# Substitutions in a nanobody against a plant malectin domain-containing protein

The nanobody covered a patch of β-strands and an adjoining loop on its target, a malectin domain-containing protein from flowering plants (Mesangiospermae). The strands presented lysines and an arginine, and the loop offered aromatic side chains. All structures and effects described here are computed predictions, plausible but untested by experiment.

Target sequence: MSSFHINCGGRQETINGVTYDNDTDPASASMFFRSQRYYWAFSSTGNFINKGDGDYISTLNNTSILSMDNSQLYVNARISPISLTYYGFCLKNGTYTVKLHFAEIMFTGDKTYGNLGRRIFDIYIQGKLVLRDFNIADEAGGVGKEVIKSFRAVVTNSTLEIRFYWAGKGTTEIPSKGTYGPLISAISGKLYAFMMLLL

Starting nanobody: EVKLVESGGGLVQPGGSLRLSCAASGFTVSKAVMGWYRQTPGKQRDLVADIIGDSPPNYGDSVKGRFTISRDNTKNTVYLQMNSLKPEDTAVYYCAAVLIDFSDDPYWGQGTQVTVSS

A model of the two together, with the target as the first chain:
């Protein structure tokens, strides 16, 4: 396999001819999910206080706050209070471009208790810190706005690991419906190697 | 539509410097994988440097510490600053782009000759 595309927390979507895989397993604390159909998996760690099963996916009810093209990738997101890791496997070795899609859809400031707070987390790819103290809304210039981050990743053992980690920063007191920690809307990984691109 | 235009090549003495420019049109350089490659007669194209998204630039081992790739998003241009040039740096230098979306098609410039000789 030389690519993978995941609509994190959502159903399968096709965007500009690219199919983003279904990722609708509700997850729970200390969950590992391997897709039987696709060449990826995820692992989620941590419990949200006062949350039941199925709270590890966020679905936006009012899509009018979204201000990007291809908003289907941002209606859903996967969240975790501590750590969320996606794994691509059975990949060809080489250099990949990893695209991470974000939009803040939960801390929207619309005066409900669950919507107040700041989301700050770190991102690791292949075990290396690639982004520290990332806040989606600050980077995007607002809530409901798209941020796409792109990184190089070298695959040597057929596996790509992307880890989102809450390091205890940002919102530290949680209302009855706390939503702190990593949030990711979609992931795309695609092999490229300029040395394999011939005239 | 998509076009890459290299400039800045030429003849230079060992130890000298050159700055290559790659002006891009038809796409935004910040949304693509941008790189410099070089080719000597009888050999394959070698990666010199590339910039990918928010990752630090990457360099080939033989140019690390001497060359610097940079990107100016306001001018939609990528540069290669080449310092402490050596005869083995003599090559045709190509700007390359891969659009990050689902395109697999590489785009190449026409190349610019760099010659390092006494």
């Amino acid at each position: 396999m030389s690519s993978f595309h995941i609509n994190c927390g959502g159903r399968q979507e096709t965007i500009n001819g690219v199919t983003y895989d279904n990722d609708t397993d509700p997850a729970s604390a200390s969950m590992f999910f391997r897709s039987q159909r696709y060449y990826w998996a995820f692992s989620s760690t941590g419990n949200f206080i006062n949350k039941g099963d199925g709270d590890y996916i966020s679905t936006l009810n009012n899509t009018s706050i979204l201000s990007m093209d291809n908003s289907q990738l941002y209606v859903n997101a996967r969240i975790s209070p501590i750590s969320l890791t996606y794994y691509g496997f059975c990949l060809k070795n080489g250099t990949y471009t990893v695209k991470l899609h974000f939009a803040e859809i939960m801390f929207t400031g619309d005066k409900t208790y669950g919507n107040l707070g700041r989301r700050i987390f770190d991102i690791y790819i292949q075990g290396k810190l690639v982004l520290r103290d990332f806040n989606i809304a600050d980077e995007a210039g607002g809530v409901g706005k798209e941020v796409i981050k792109s990184f190089r990743a070298v695959v040597t053992n057929s596996t790509l690991e992307i880890r989102f980690y809450w390091a205890g920063k940002g919102t530290t007191e949680i209302p009855s419906k706390g939503t702190y920690g990593p949030l990711i809307s979609a992931i795309s990984g695609k092999l490229y190697a300029f040395m394999m691109l011939l005239l | 539509e998509v076009k890459l235009v290299e400039s800045g090549g030429g003849l230079v003495q060992p130890g000298g410097s050159l700055r290559l420019s790659c002006a891009a049109s038809g796409f935004t350089v910040s949304k693509a994988v941008m790189g410099w490659y070089r080719q000597t007669p009888g050999k394959q194209r070698d990666l010199v440097a590339d910039i990918i998204g928010d990752s630090p630039p990457n360099y080939g081992d033989s140019v690390k510490g001497r060359f610097t790739i940079s990107r100016d998003n306001t001018k939609n241009t990528v540069y290669l600053q080449m310092n402490s040039l050596k005869p083995e740096d003599t090559a045709v230098y190509y700007c390359a782009a891969v659009l990050i979306d689902f395109s697999d098609d590489p785009y190449w410039g026409q190349g610019t000759q760099v010659t390092v000789s006494s």

Numbering is sequential along each chain and follows no antibody scheme. At the start, the nanobody's Asp50, Asp54, Asp101 and Asp104 formed salt bridges with the target's Arg152, Lys149, Lys99 and Lys190, respectively. Its Val33 lay against target Tyr192, and its Tyr37 and Val98 against target Phe194. Each nanobody mutant was built on and compared with the baseline, the best design up to that point.

## Threonine in place of Phe102

Threonine replaced Phe102, a CDR3 residue that only grazed target Lys190. Predicted binding was essentially unchanged, and the baseline stayed. Thr102 found no lasting partner, although nanobody Asp50 gained a backbone hydrogen bond with target Arg152. The ring had apparently contributed little in this pose.

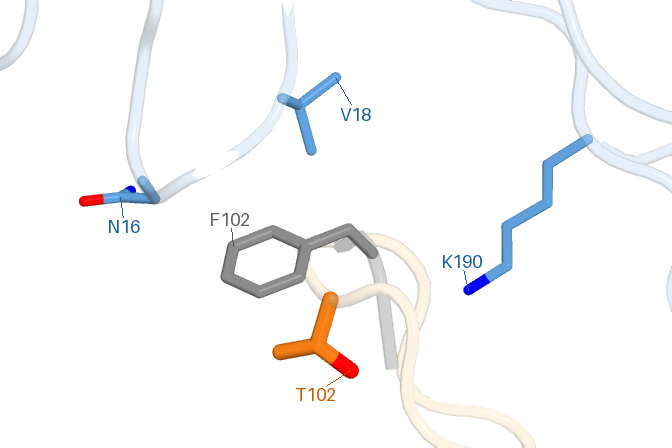
Threonine (orange) in place of Phe102 (gray), with target Asn16, Val18 and Lys190 (blue). These views use one predicted model apiece and draw its polar contacts as dashes; the text follows the consensus of the predictions, so the two can differ.

## Tyrosine in place of Gly53

Gly53 in CDR2, which brushed target Ser150, became tyrosine. The substitution was predicted to diminish binding and was dropped. The mutant could not be placed reliably on the target; perhaps the loop needed glycine's small size or backbone freedom.

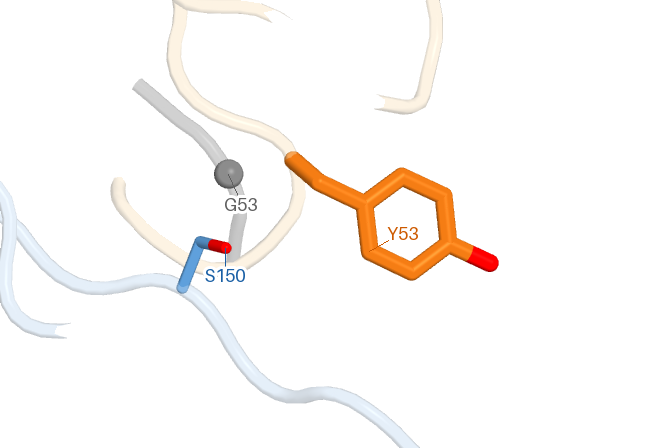
Tyrosine in place of Gly53, with target Ser150.

## Threonine, aspartate and tyrosine in place of Asp54, Ser55 and Asp101

This mutant carried Thr54, Asp55 and Tyr101. Asp54 had paired with target Lys149, hydrogen-bonded to Ser150 and touched Phe151. Ser55 had rested on target Phe151 and Arg152, bonding to the latter's backbone, and Asp101 had paired with target Lys99.

Together the substitutions were predicted to diminish binding sharply, and none was kept. No dependable pose emerged. Removing two salt-bridging carboxylates was a plausible cause, though Asp55 may also have contributed.

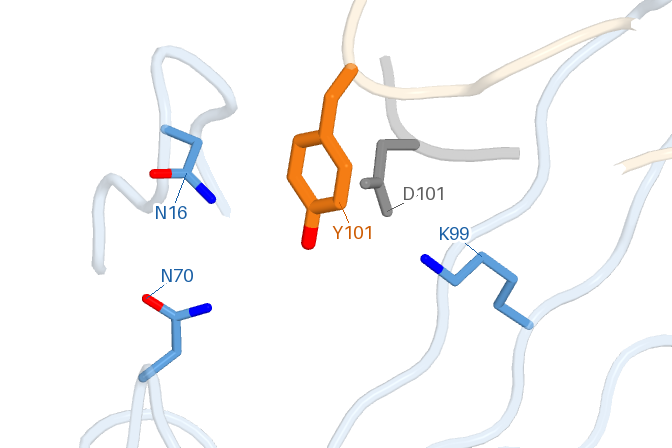
Tyrosine in place of Asp101, overlaid on the earlier pose, with target Asn16, Asn70 and Lys99.

## Threonine in place of Ser103

Ser103 in CDR3, which had no stable contact, became threonine. This left predicted binding about level, so serine remained. Thr103 skimmed target Lys190 and nanobody Ala96 met target Phe194, apparently to little effect.

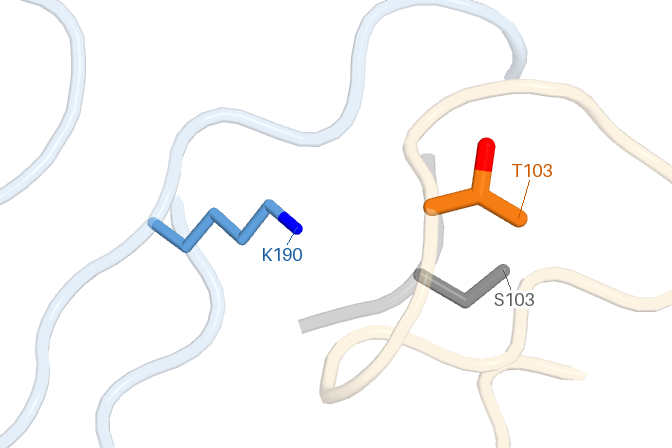
Threonine in place of Ser103, with target Lys190.

## Aspartate and glutamate in place of Val33 and Phe102

Aspartate replaced Val33, the CDR1 residue against target Tyr192, and glutamate replaced Phe102 near target Lys190. The pair was predicted to diminish binding greatly and was discarded. The pose was uncertain, but burying a carboxylate against an aromatic ring would probably be costly. Glu102 could have shared the blame.

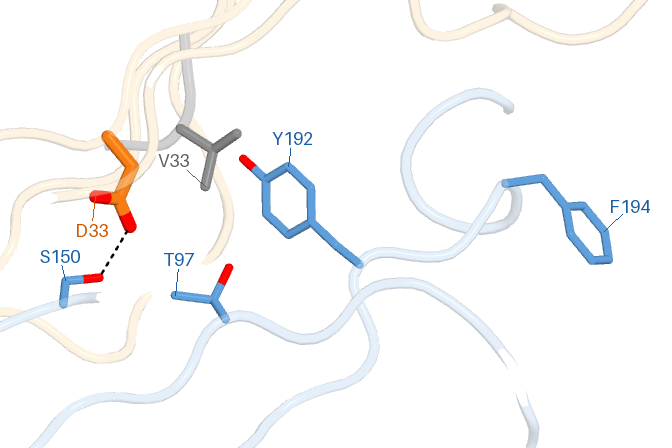
Aspartate in place of Val33, with target Thr97, Ser150, Tyr192 and Phe194.

## Aspartate and arginine in place of Ser55 and Phe102

Ser55, tucked against target Phe151 and Arg152, became aspartate, while Phe102, at the edge of target Lys190, became arginine. Binding was predicted to diminish steeply, and the baseline held. The model found no convincing placement. Asp55 had now appeared in two poor mutants, suggesting that a charge fitted badly beside the target backbone, though it was never tested alone.

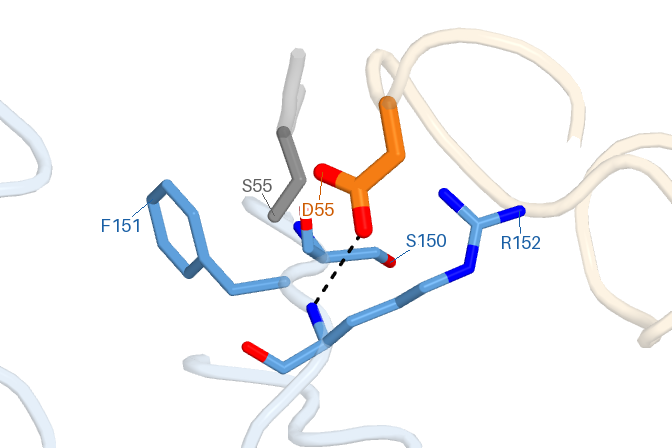
Aspartate in place of Ser55, with target Ser150, Phe151 and Arg152.

## Tyrosine in place of Ile100

Tyrosine replaced Ile100, a CDR3 residue resting on target Thr97. This was predicted to diminish binding and was not retained. There was no reliable pose to inspect, but the ring may have been too bulky for the space over the strand.

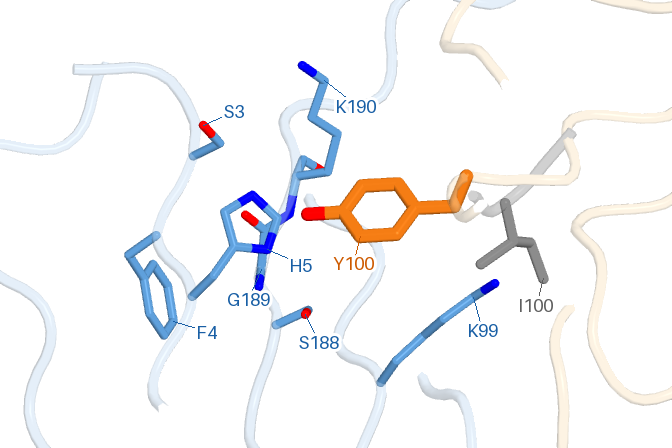
Tyrosine in place of Ile100, with target residues including His5, Lys99 and Lys190.

## Glutamate, leucine and aspartate in place of Asp54, Ile100 and Pro106

Here the substitutions were Glu54, Leu100 and Asp106. Asp54 had engaged target Lys149 through Phe151, Ile100 had touched target Thr97, and Pro106 in CDR3 had no regular partner. The combination was predicted to diminish binding and was set aside. With the pose unresolved, no contacts could show which substitution was responsible.

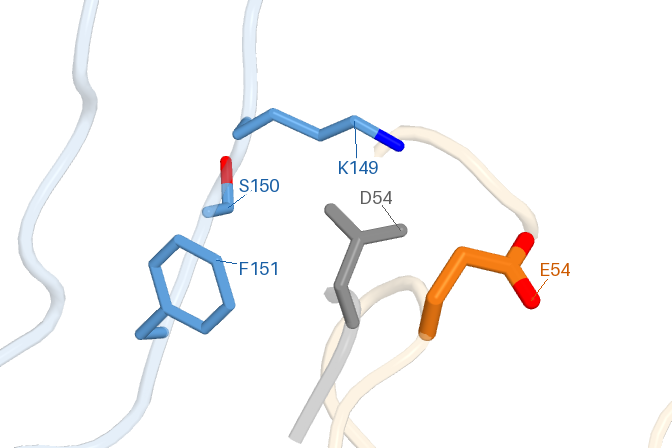
Glutamate in place of Asp54, overlaid on the earlier pose, with target Lys149, Ser150 and Phe151.

## Tyrosine, tryptophan and glutamine in place of Asp54, Asn58 and Asp101

Tyrosine replaced Asp54 and glutamine replaced Asp101, the partners of target Lys149 and Lys99. Tryptophan took the place of Asn58, which lay against target Arg152. Predicted binding diminished markedly, leaving the baseline as it was. No clear pose formed. The same two carboxylates had again been removed, which pointed to the salt bridges, although the new rings might also have crowded CDR2.

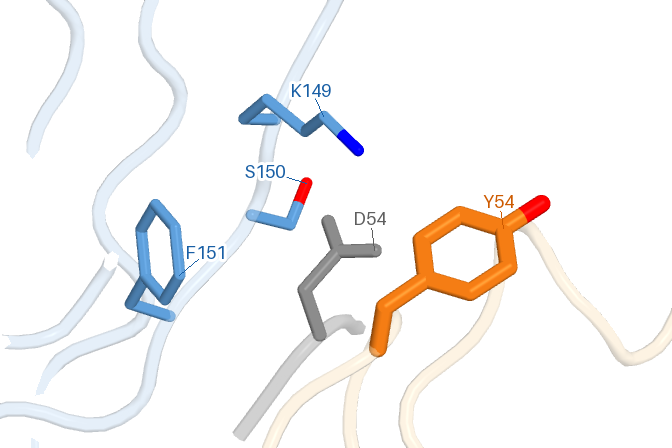
Tyrosine in place of Asp54, overlaid on the earlier pose, with target Lys149, Ser150 and Phe151.

## Leucine and glutamine in place of Ile100 and Pro106

Ile100, on target Thr97, became leucine, and the unengaged Pro106 became glutamine. The pair was predicted to boost binding, and this mutant became the baseline.

The pose shifted. Leu100 touched target Thr97 and Lys99, making a backbone hydrogen bond with the latter, and Gln106 reached target Met195. Nanobody Asp50 gained a hydrogen bond to target Tyr192 and nanobody Phe102 met target Tyr20, while Asp54 lost one of its bonds to target Ser150. Different branching at 100 or release of the proline's constraint may have let CDR3 settle better.

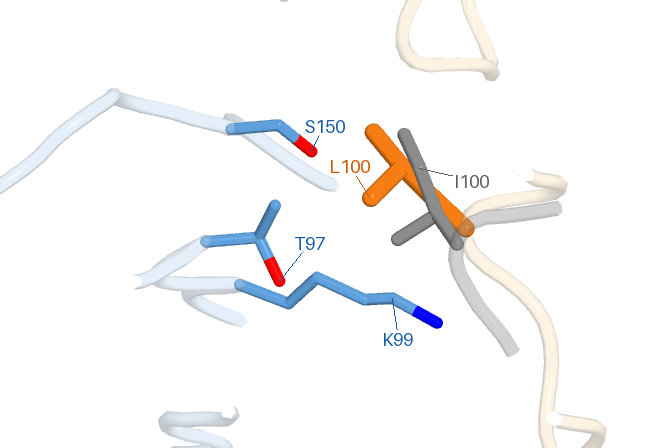
Leucine in place of Ile100, with target Thr97, Lys99 and Ser150.

## Isoleucine in place of Val98

Isoleucine replaced Val98 in CDR3, which in the shifted pose lay on target Met195. That one extra carbon was predicted to boost binding strongly, and it was carried forward. Ile98 contacted target Tyr192 and Phe194, and the nanobody's Val33, Ala96 and Gln106 also closed around Phe194, although Asp50 lost its bond to Tyr192. The larger side chain probably completed a hydrophobic cluster.

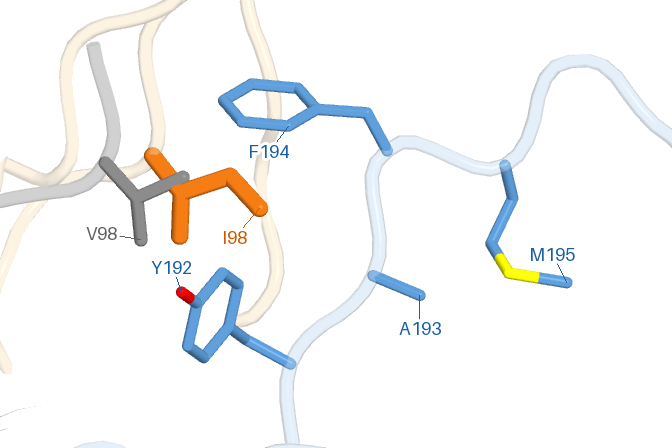
Isoleucine in place of Val98, with target Tyr192, Ala193, Phe194 and Met195.

## Glutamate, glutamine and glycine in place of Asp54, Pro57 and Phe102

This mutant combined Glu54, Gln57 and Gly102. Asp54 had held target Lys149 through Phe151, whereas Pro57 had only brushed target Arg152, and Phe102 target Val18, Tyr20 and Lys190. The set was predicted to diminish binding severely and was dropped. Its placement was uncertain; losing a proline and gaining a glycine may have loosened both loops.

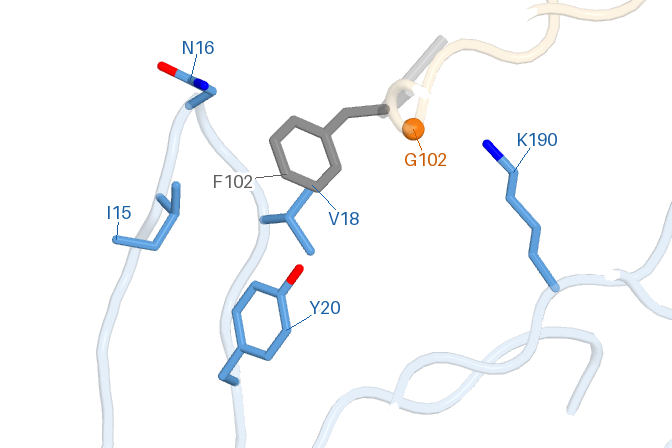
Glycine in place of Phe102, overlaid on the earlier pose, with target residues including Val18, Tyr20 and Lys190.

## Glutamate, arginine and proline in place of Asp54, Asn58 and Ser103

Glutamate replaced Asp54, the partner of target Lys149, and arginine replaced Asn58, now barely reaching target Arg152. Proline replaced Ser103, which had a backbone hydrogen bond with target Lys190. These substitutions were predicted to boost binding, and all three entered the baseline.

Glu54 kept the salt bridge and the backbone pairing with target Ser150 while also lying along Lys149. Pro103 leaned on target Lys190, Arg58 lay against target Arg152 despite their like charges, and nanobody Asp50 regained its bond to target Tyr192. Closer packing or a stiffer CDR3 could explain the gain. With Glu54 and Leu100 both now accommodated, suspicion for their earlier poor showings fell on the accompanying substitutions.

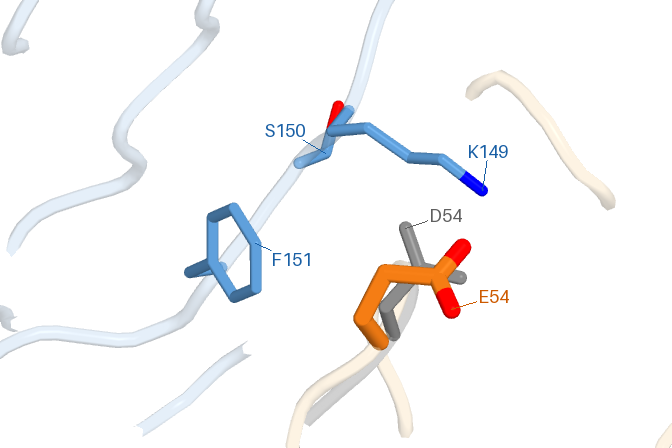
Glutamate in place of Asp54, with target Lys149, Ser150 and Phe151.

## Isoleucine in place of Arg58

Arg58, close to the positive charge of target Arg152, became isoleucine. The prediction for binding hardly moved, and arginine stayed. Ile58 touched the same residue without the repulsion, so charge here seemed to matter little.

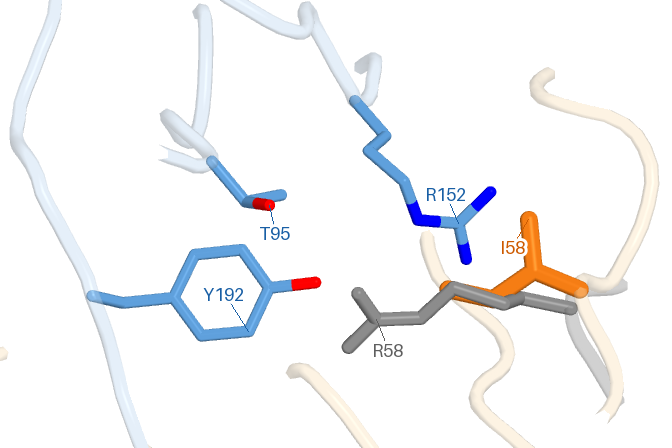
Isoleucine in place of Arg58, with target Thr95, Arg152 and Tyr192.

## Tyrosine in place of Ala96

Tyrosine replaced Ala96, which sat at the base of CDR3 against target Phe194. The substitution was predicted to diminish binding and was not kept. Tyr96 made no stable contact, and the nanobody's Val33, Ile98 and Gln106 all lost Phe194. Alanine had probably left room for the target's ring.

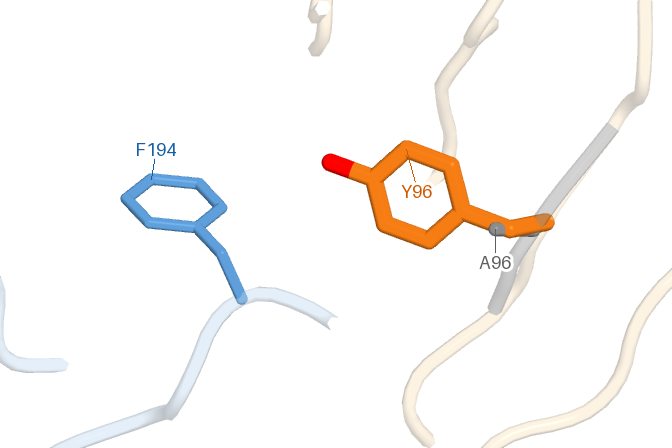
Tyrosine in place of Ala96, with target Phe194.

## Tyrosine and leucine in place of Arg58 and Ile98

Arg58, beside target Arg152, became tyrosine, and Ile98, on target Tyr192 and Phe194, became leucine. Binding was predicted to diminish greatly, so the baseline stood.

Both new residues kept those partners, but nanobody Val33 lost target Phe194 and Pro103 lost target Lys190. Nanobody Ile52 and Phe102 picked up target Tyr192 and Asn16, respectively. Leucine's shape may have disturbed the cluster, though an effect of Tyr58 could not be excluded.

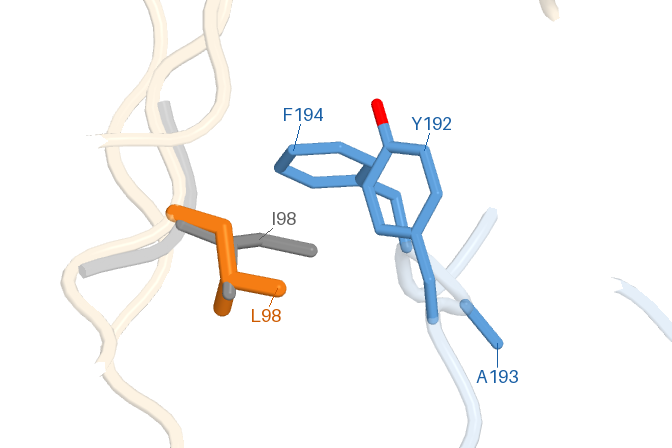
Leucine in place of Ile98, with target Tyr192, Ala193 and Phe194.

## Leucine in place of Asp50

Leucine replaced Asp50 in CDR2, which held target Arg152 by a salt bridge and a backbone hydrogen bond and also bonded to target Tyr192. This alone was predicted to diminish binding sharply, and aspartate was retained. The mutant had no well-defined pose, probably because leucine, though similar in size, could not supply the carboxylate's polar interactions.

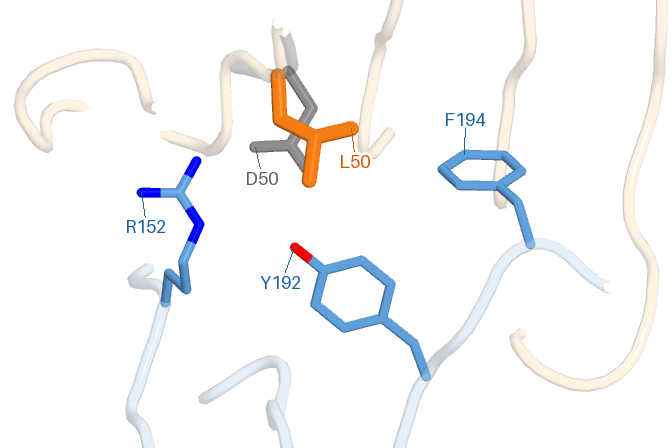
Leucine in place of Asp50, overlaid on the earlier pose, with target Arg152, Tyr192 and Phe194.

## Tryptophan and leucine in place of Ile51 and Ser55

Ile51, which scarcely met target Arg152, became tryptophan. Ser55, which touched target Phe151 and bonded to the Arg152 backbone, became leucine. Predicted binding diminished heavily, and neither was adopted. No trustworthy pose resulted. Losing the hydroxyl or distorting CDR2 with added bulk could each account for it.

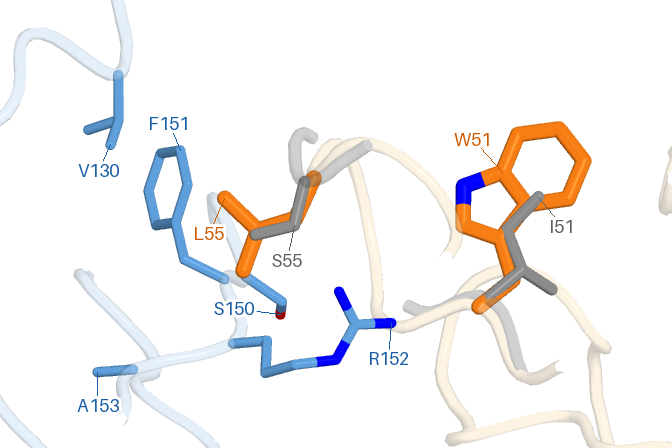
Tryptophan and leucine in place of Ile51 and Ser55, overlaid on the earlier pose, with target residues including Phe151 and Arg152.

## The resulting design and what the target favored

The best design carried Glu54, Arg58, Ile98, Leu100, Pro103 and Gln106. Together these were predicted to boost binding greatly over the start, with a confidently modelled interface.

Final nanobody: EVKLVESGGGLVQPGGSLRLSCAASGFTVSKAVMGWYRQTPGKQRDLVADIIGESPPRYGDSVKGRFTISRDNTKNTVYLQMNSLKPEDTAVYYCAAILLDFPDDQYWGQGTQVTVSS

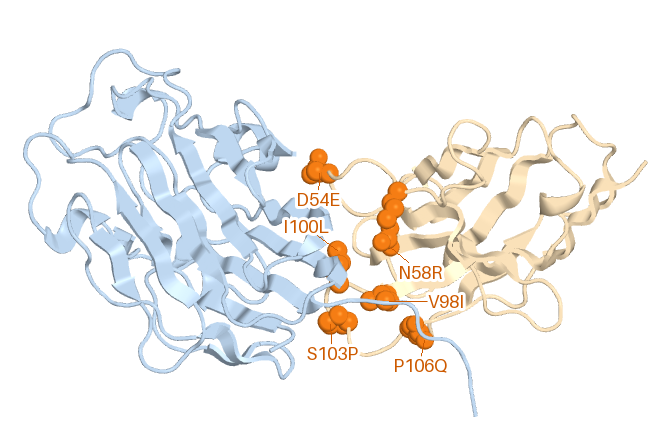
The final complex, with the target pale blue, the nanobody pale orange and the substituted side chains as orange spheres.

The predictions favored a binder that met the target's basic strands with carboxylates: Asp50 for Arg152, glutamate or aspartate at 54 for Lys149, Asp101 for Lys99 and Asp104 for Lys190. Only Asp50 was tested alone. They also favored keeping Gly53 and Ser55 small where CDR2 ran along the target backbone.

At target Tyr192 and Phe194, the preference was for closely fitted hydrophobic side chains. Binder Ile98 gave the clearest single gain, alongside Val33 and a small Ala96, with framework Tyr37 and Trp108 also against Phe194. Binder Leu100 on target Thr97, Pro103 on target Lys190 and Gln106 on target Met195 were favored only as parts of combinations.

Binder positions 58, 102 and 103 tolerated some variation. The predictions argued against tyrosine at 53, 96 or 100 and against losing Asp50. Less certainly, because the evidence came from combined substitutions, they disfavored a carboxylate at 33 or 55, added bulk at 51 and 55, leucine at 98, and removal of the charges at 54 and 101.